The strand-and-loop face of YloU and its minibinder

The binder covers a face of YloU, an alkaline shock family protein from Micrococcales, built from neighbouring strands and the loops beside them. This surface is mixed: prolines and an isoleucine on the loops, a tyrosine and leucines on the strands, and several arginines that give it positive charge. The binder is a small protein of 89 residues that meets it with two strands, a loop and two helices. Structures and outcomes alike were computed with a structure prediction model, and no experiment has confirmed them.

Target sequence: MATTGKDPPLEVTEADTVAAAVLGCAGVARMHAGGIPPVATYLPGRRVAGVRLTDSAIEVAVVARPGVRVPTLDTEVRAALAPLARGRAVDVHVADIDMEG

Starting binder sequence: MSEKELKELAKLFYFLVERGVMKEFNGGYAFFPAKTKKEIKAQIVFVKLIEKHEYEIMNKIIELYKELEEVSEKEFEKALKFLENYLKR

Co-folded model of the target and the binder:
Amino acid sequence: MATTGKDPPLEVTEADTVAAAVLGCAGVARMHAGGIPPVATYLPGRRVAGVRLTDSAIEVAVVARPGVRVPTLDTEVRAALAPLARGRAVDVHVADIDMEG
Amino acid sequence: MSEKELKELAKLFYFLVERGVMKEFNGGYAFFPAKTKKEIKAQIVFVKLIEKHEYEIMNKIIELYKELEEVSEKEFEKALKFLENYLKR
Repeated sequence: MATTGKDPPLEVTEADTVAAAVLGCAGVARMHAGGIPPVATYLPGRRVAGVRLTDSAIEVAVVARPGVRVPTLDTEVRAALAPLARGRAVDVHVADIDMEG
Repeated sequence: MSEKELKELAKLFYFLVERGVMKEFNGGYAFFPAKTKKEIKAQIVFVKLIEKHEYEIMNKIIELYKELEEVSEKEFEKALKFLENYLKR
């Protein structure tokens, strides 16, 4: 059975690139989608959860995998985002810890 | 949503941007901390509506927003009330 039918998302944005880098970190279970206000980037037709960009900062919100130490995760995420920062501050929020691993 | 409903939502979006509760960067919009209960309420209503429509209406809202002239506080309050009632349907 051929896998078909789903077009890729619309054009890749900087927010998508940031989210991908963060999701590549071993200690990250997923991007955090909650909160008031949500940390997210709203685009035509979709949302990138857990990423907020400004001229001065990259802000990310994540859910940590079970057993991951927060300082280790913070370091890992900051390292992954360093090539993308371009002089901006990197703000990493560990919003929750995944309980079911 | 009808064109009329989308125009009211664009007025809500105008208010959020005017107050700095939403800001644009590189083609995307993000929320920033609201300072008043009115701003929080507008933010909640806006988020609920774009989620209800799976974010598909964002491009039309942005298009309408860019065509808007100044939206008064009274017009914003009327739009907010209209949209709150829309959510109850």

In the starting model, the binder's Phe25 lay on the target's Leu53, Thr54 and Asp55. Binder Tyr29 paired backbone to backbone with target Tyr42, while Phe31 covered target Pro37 and Tyr42 and Phe32 covered Arg52 and Thr54. From the helices, binder Glu51 formed a salt bridge with target Arg47, and Tyr55 rested on Tyr42, Arg46 and Arg47. Each round below is compared with the parent, the best design so far.

The first round took tyrosine 29 to tryptophan, on the binder's second strand. What this change did to predicted binding was strengthen it, and Trp29 was carried forward. The backbone pairing with target Tyr42 was the same before and after, so the listed contacts don't show the source of the gain. Tryptophan's larger aromatic surface may have helped beside a tyrosine.

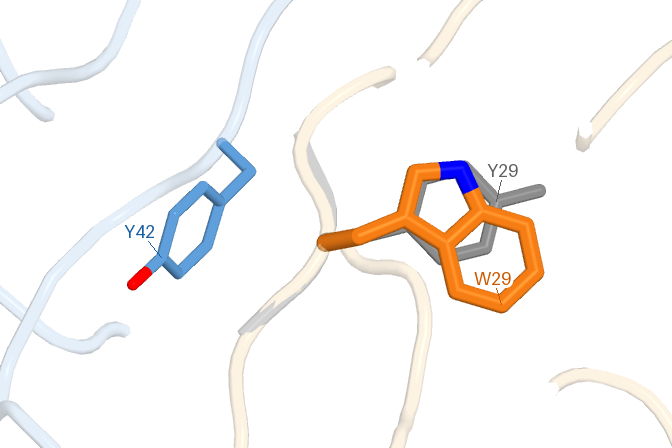
Close-up of tyrosine 29 to tryptophan, with the old side chain in gray, the new one in orange and target Tyr42 in blue. These views use one predicted model apiece and draw its polar contacts as dashes; the text follows the consensus of the predictions, so the two can differ.

Next came the phenylalanine 32 to leucine variant of this binder. Predicted verdict: an equivalent binder, so the parent kept Phe32. This loop residue had covered target Arg52 and Thr54; leucine made only light contact with Pro37 and Thr54. Neighbouring Phe31 gained contact with target Pro38, which may have made up for the smaller side chain.

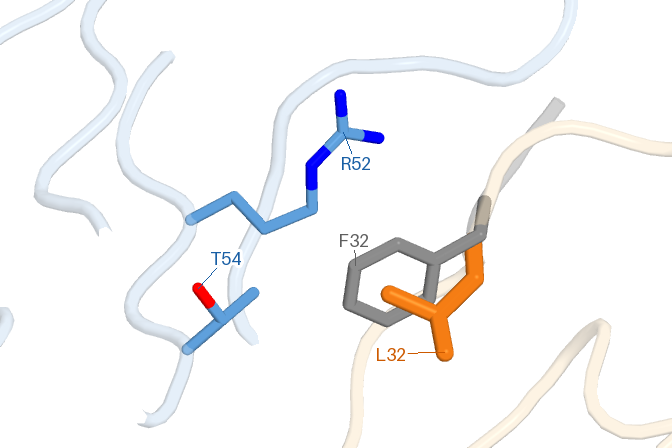
Close-up of phenylalanine 32 to leucine, with target Arg52 and Thr54.

Under phenylalanine 25 to histidine, the predicted affinity of the binder moved upward, and His25 joined the parent. On the first strand, Phe25 had been resting on target Leu53 and Thr54. Histidine kept both contacts and also reached Asp55. A polar ring that can carry positive charge probably suits a site next to an aspartate better than a purely greasy one.

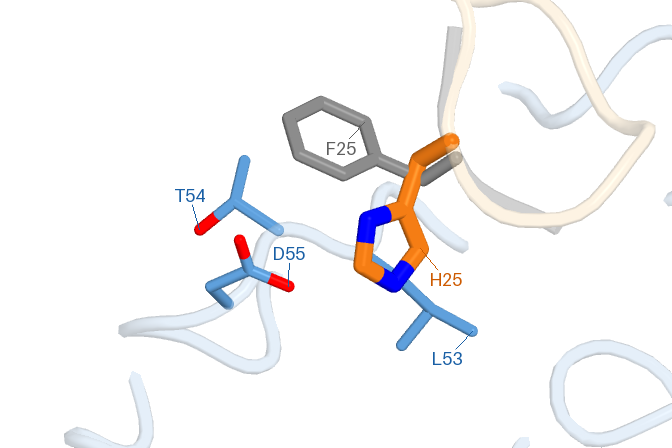
Close-up of phenylalanine 25 to histidine, with target Leu53, Thr54 and Asp55.

The following round returned to the loop with phenylalanine 32 to tryptophan. According to the prediction, this variant bound the target worse than the parent, which stayed unchanged. Trp32 covered the same Arg52 and Thr54 as Phe32 had, so its own contacts don't explain the loss. Elsewhere, binder Ile44 lost its contact with target Ile36; the bulkier ring may have disturbed the fit slightly.

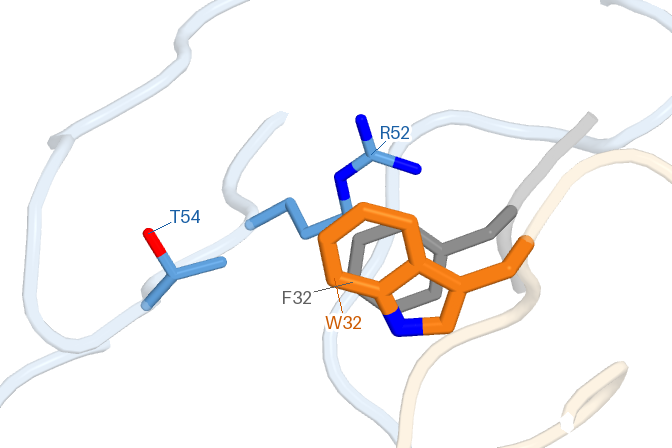
Close-up of phenylalanine 32 to tryptophan, with target Arg52 and Thr54.

Position 29 was then revisited, with tryptophan 29 to tyrosine. With this change, the binder was predicted to hold the target less firmly, and Trp29 stayed. The backbone pairing with target Tyr42 survived, and His25 even gained a hydrogen bond to Asp55, but Ile44 again lost target Ile36. The result agrees with the first round: the larger aromatic was favoured here, though the strand pairing itself didn't depend on it.

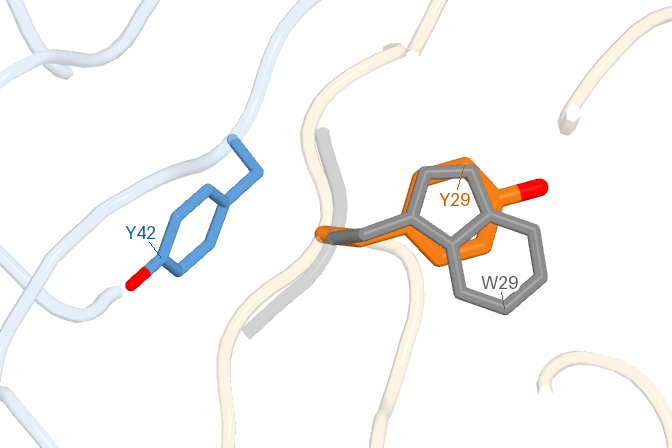
Close-up of tryptophan 29 to tyrosine, with target Tyr42.

The binder was next changed by histidine 25 to threonine. What followed for predicted binding was impairment, and the parent kept His25. Histidine had covered target Leu53, Thr54 and Asp55, whereas threonine only brushed Thr41 and Leu53. The contact between binder Ile44 and target Ile36 was lost as well. Threonine is probably too small to cover this edge of the target.

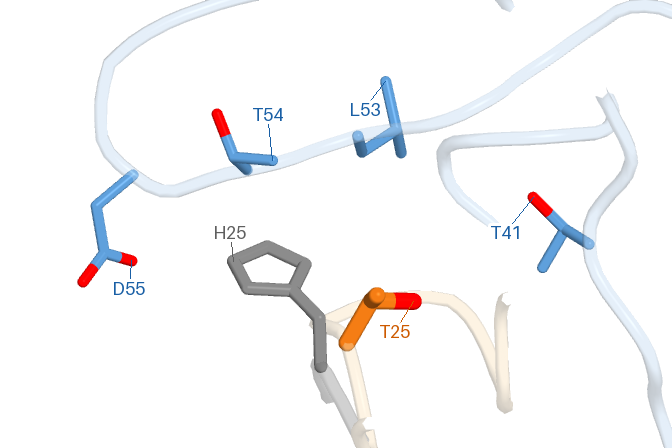
Close-up of histidine 25 to threonine, with target Thr41, Leu53, Thr54 and Asp55.

Then alanine 30 on the second strand became histidine. What alanine 30 to histidine did to predicted binding was leave it as is, so Ala30 remained. Alanine had touched only target Arg52. Histidine kept that contact, added packing and a hydrogen bond to Thr41, and bonded through its side chain to the backbone of Leu53. The extra contacts brought no predicted gain, perhaps because placing a polar ring near an arginine carries its own cost.

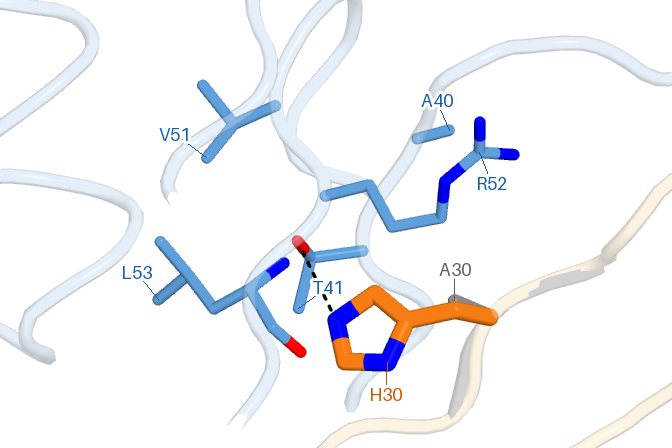
Close-up of alanine 30 to histidine, with target Ala40, Thr41, Val51, Arg52 and Leu53.

The next entry was the glycine 28 to serine variant of this binder. Predicted verdict: an impaired binder, and Gly28 was kept. The glycine, on the second strand, had lain lightly against target Thr41, Tyr42 and Leu43. Serine pressed on Leu43, and binder Tyr55 regained a backbone pairing with target Gly45. More contact didn't mean better predicted binding; a polar hydroxyl against a leucine may be a poor match.

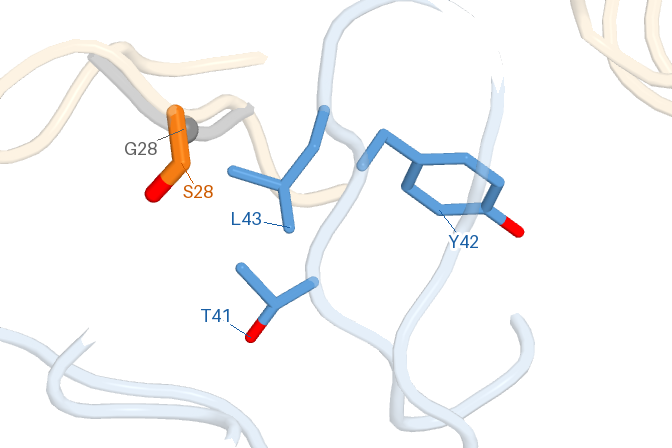
Close-up of glycine 28 to serine, with target Thr41, Tyr42 and Leu43.

Two changes came together next: alanine 30 to isoleucine and phenylalanine 32 to tyrosine. Under the pair, the predicted affinity of the binder moved downward, and neither was kept. Ile30 held target Arg52 and added Thr41, but Tyr32 kept only Thr54 and lost Arg52. That lost contact may have contributed, although the round can't separate the two changes.

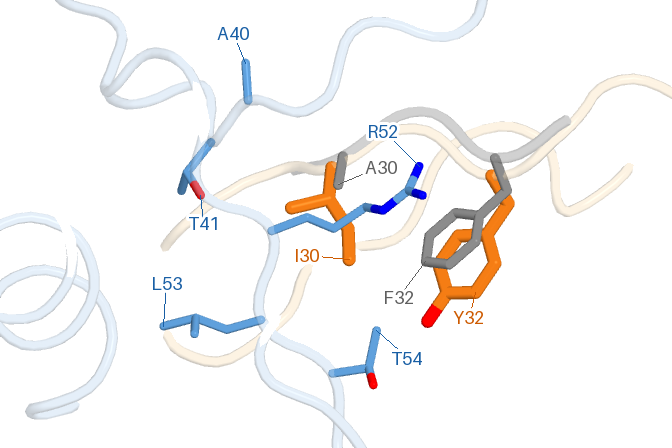
Close-up of alanine 30 to isoleucine and phenylalanine 32 to tyrosine, with target Ala40, Thr41, Arg52, Leu53 and Thr54.

Attention moved to the second helix, with valine 47 to aspartate. According to the prediction, this variant bound the target better than the parent, and Asp47 was carried forward. Valine had rested on target Pro38. Aspartate kept that contact, hydrogen-bonded to Tyr42 and formed a salt bridge with target Arg47, while binder Glu51 gave up its own salt bridge to the same arginine. Negative charge facing a positive arginine is the likely benefit.

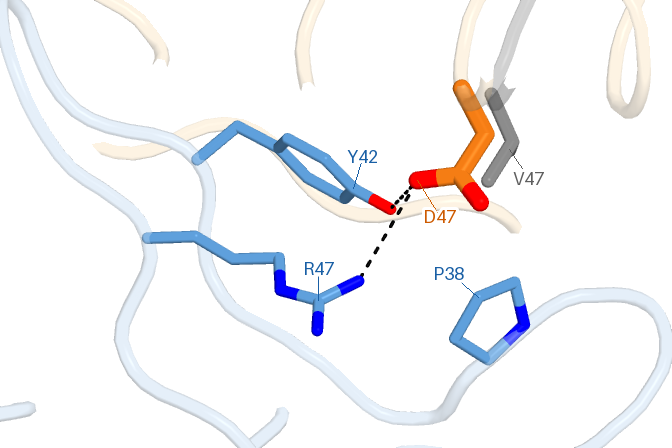
Close-up of valine 47 to aspartate, with target Pro38, Tyr42 and Arg47.

Four changes then arrived at once: alanine 30 to valine, phenylalanine 31 to asparagine, phenylalanine 32 to tryptophan and isoleucine 62 to leucine. With them, the binder was predicted to hold the target more firmly, and all four joined the parent. Val30 added target Thr41 to Arg52. Asn31 gave up some of phenylalanine's packing but gained side-chain hydrogen bonds to Tyr42 and to the backbone of Pro38. Trp32 covered the same residues as Phe32, and residue 62 touched nothing on the target. The new hydrogen bonds may have helped, but no single change can be credited.

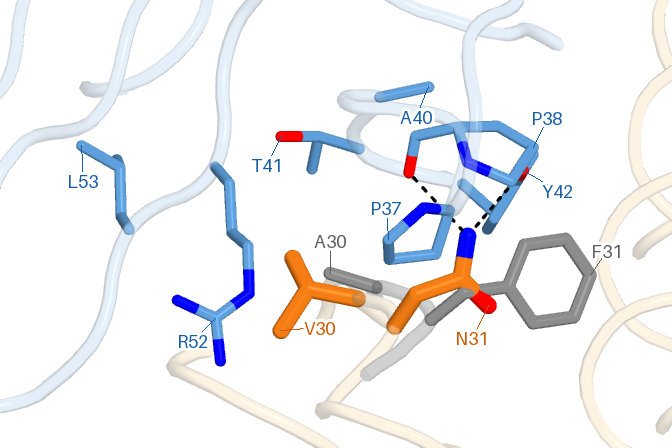
Close-up of phenylalanine 31 to asparagine and alanine 30 to valine, with target Pro37, Pro38, Ala40, Thr41, Tyr42, Arg52 and Leu53.

The binder was changed next by methionine 22 to tyrosine, on the first strand. What followed for predicted binding was severe impairment, and Met22 stayed. Methionine had rested on target Tyr42. With tyrosine, the model could no longer place the binder on the target with any certainty, so there are no contacts to compare. A stiffer, bulkier ring may simply not fit there.

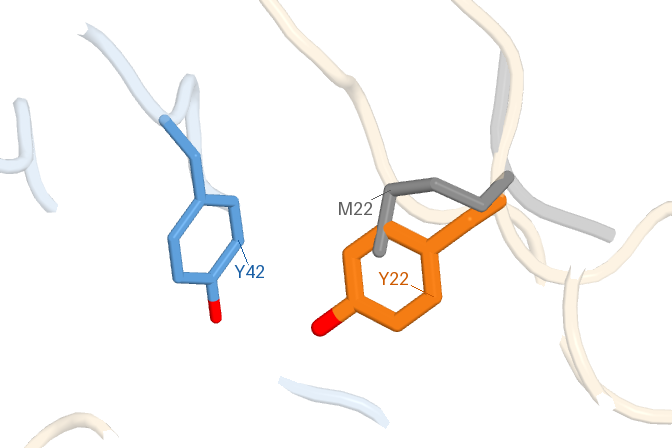
Close-up of methionine 22 to tyrosine, with target Tyr42.

Another round tested asparagine 31 to tyrosine. What it did to predicted binding was weaken it greatly, and Asn31 was retained. Tyrosine covered target Pro37, Pro38 and Tyr42, and its backbone still bonded to Arg52, but asparagine's side-chain hydrogen bonds to Tyr42 and the Pro38 backbone were gone. Binder Tyr55 gained contacts with Tyr42 and Arg47 without rescuing the design. Losing those polar bonds is a plausible cause.

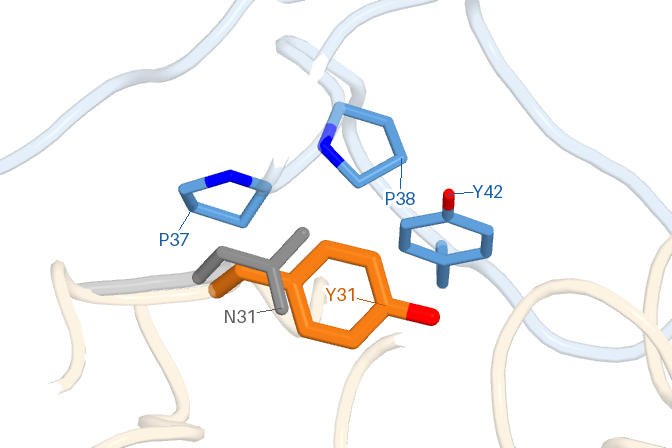
Close-up of asparagine 31 to tyrosine, with target Pro37, Pro38 and Tyr42.

Next was the variant of this binder with tyrosine 55 to lysine and isoleucine 57 to alanine, both on the third helix. Predicted verdict: an improved binder, and both were carried forward. Residue 55 touched target Gly45 only lightly before and after, and residue 57 made no steady contact either way. Around them, binder Glu54 gained packing on Arg47 and a hydrogen bond to its backbone, and Asn59 bonded to the backbone of Gly45. The benefit may therefore be indirect, and its split between the two changes is unknown.

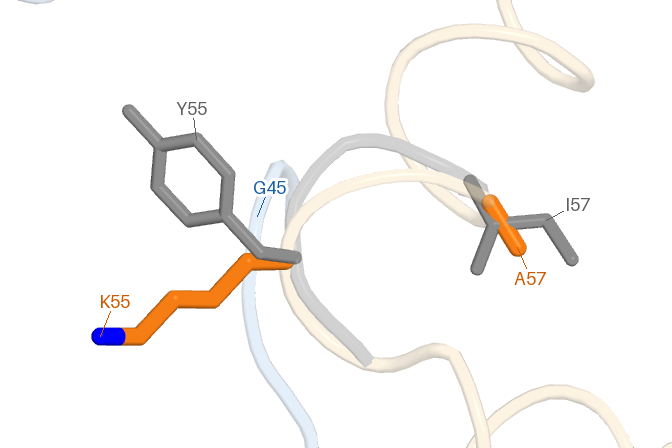
Close-up of tyrosine 55 to lysine and isoleucine 57 to alanine, with target Gly45.

Under glutamate 51 to tryptophan, on the second helix, the predicted affinity of the binder moved downward, and Glu51 stayed. Both side chains lay against target Arg47, but Glu54 lost its contact with Arg46 and its hydrogen bond to the Arg47 backbone. Replacing a negative charge with a neutral ring beside an arginine is a likely reason.

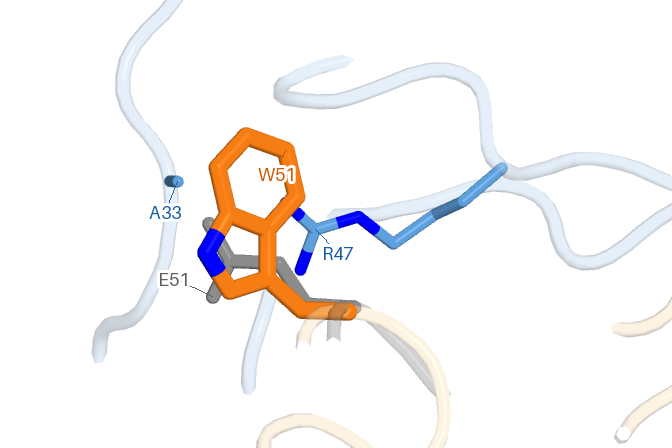
Close-up of glutamate 51 to tryptophan, with target Ala33 and Arg47.

The round after that took phenylalanine 46 to methionine, also on the second helix. According to the prediction, this variant bound the target no differently from the parent, which kept Phe46. Phenylalanine had rested on target Tyr42; methionine made no steady contact. Asn31 also lost its hydrogen bond to Tyr42, while Lys55 gained contact with Gly45. The contacts alone would suggest a loss, so they don't explain the tie.

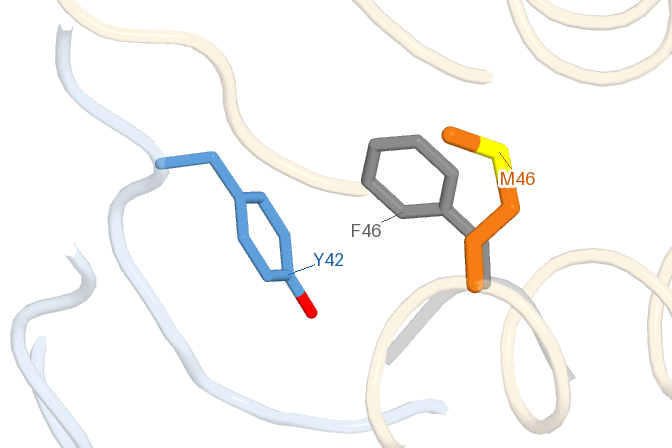
Close-up of phenylalanine 46 to methionine, with target Tyr42.

The best design overall was therefore the one that took in lysine 55 and alanine 57, on top of His25, Trp29, Val30, Asn31, Trp32, Asp47 and Leu62. It was predicted to bind far better than the starting design, with a confidently modelled interface.

Best binder sequence: MSEKELKELAKLFYFLVERGVMKEHNGGWVNWPAKTKKEIKAQIVFDKLIEKHEKEAMNKILELYKELEEVSEKEFEKALKFLENYLKR

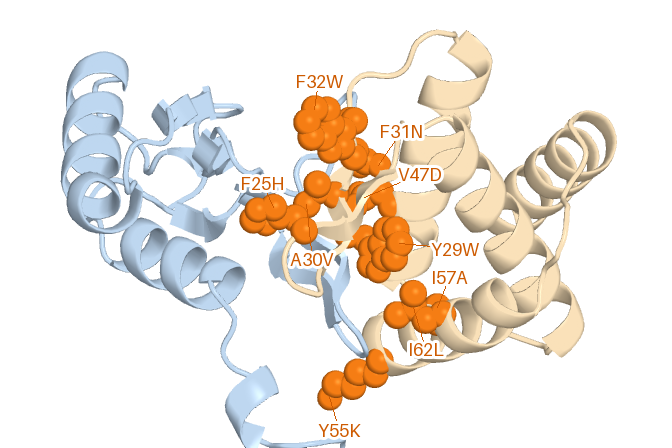
The whole final complex, with the target in pale blue, the binder in pale orange and the side chains that differ from the start as orange spheres.

For this face of YloU, the predictions favor a binder whose strands combine aromatic and polar side chains. Position 29 favors tryptophan over tyrosine, a preference seen in both directions. Position 25, beside target Leu53, Thr54 and Asp55, favors histidine over phenylalanine or the smaller threonine. At position 31, asparagine is strongly favored over tyrosine, in keeping with its polar bonds around Pro38 and Tyr42; its advantage over phenylalanine was seen only in a group of changes. On the helices, the arginine patch favors negative charge: aspartate over valine at 47, and glutamate over tryptophan at 51.

Some places call for restraint. The predictions favor keeping methionine at 22, where tyrosine was highly damaging, and glycine at 28, where even serine cost something. Position 46 accepts phenylalanine or methionine equally. Position 30 tolerates alanine or histidine, and valine was tried only in company. Position 32 remains unsettled: leucine matched phenylalanine, and tryptophan fell short alone yet belonged to a successful group. Lysine 55 and alanine 57 are favored as a pair only. Above all, the predictions warn against bulk or extra contacts for their own sake; matching the charge and polarity of the target residue opposite looks like the better guide.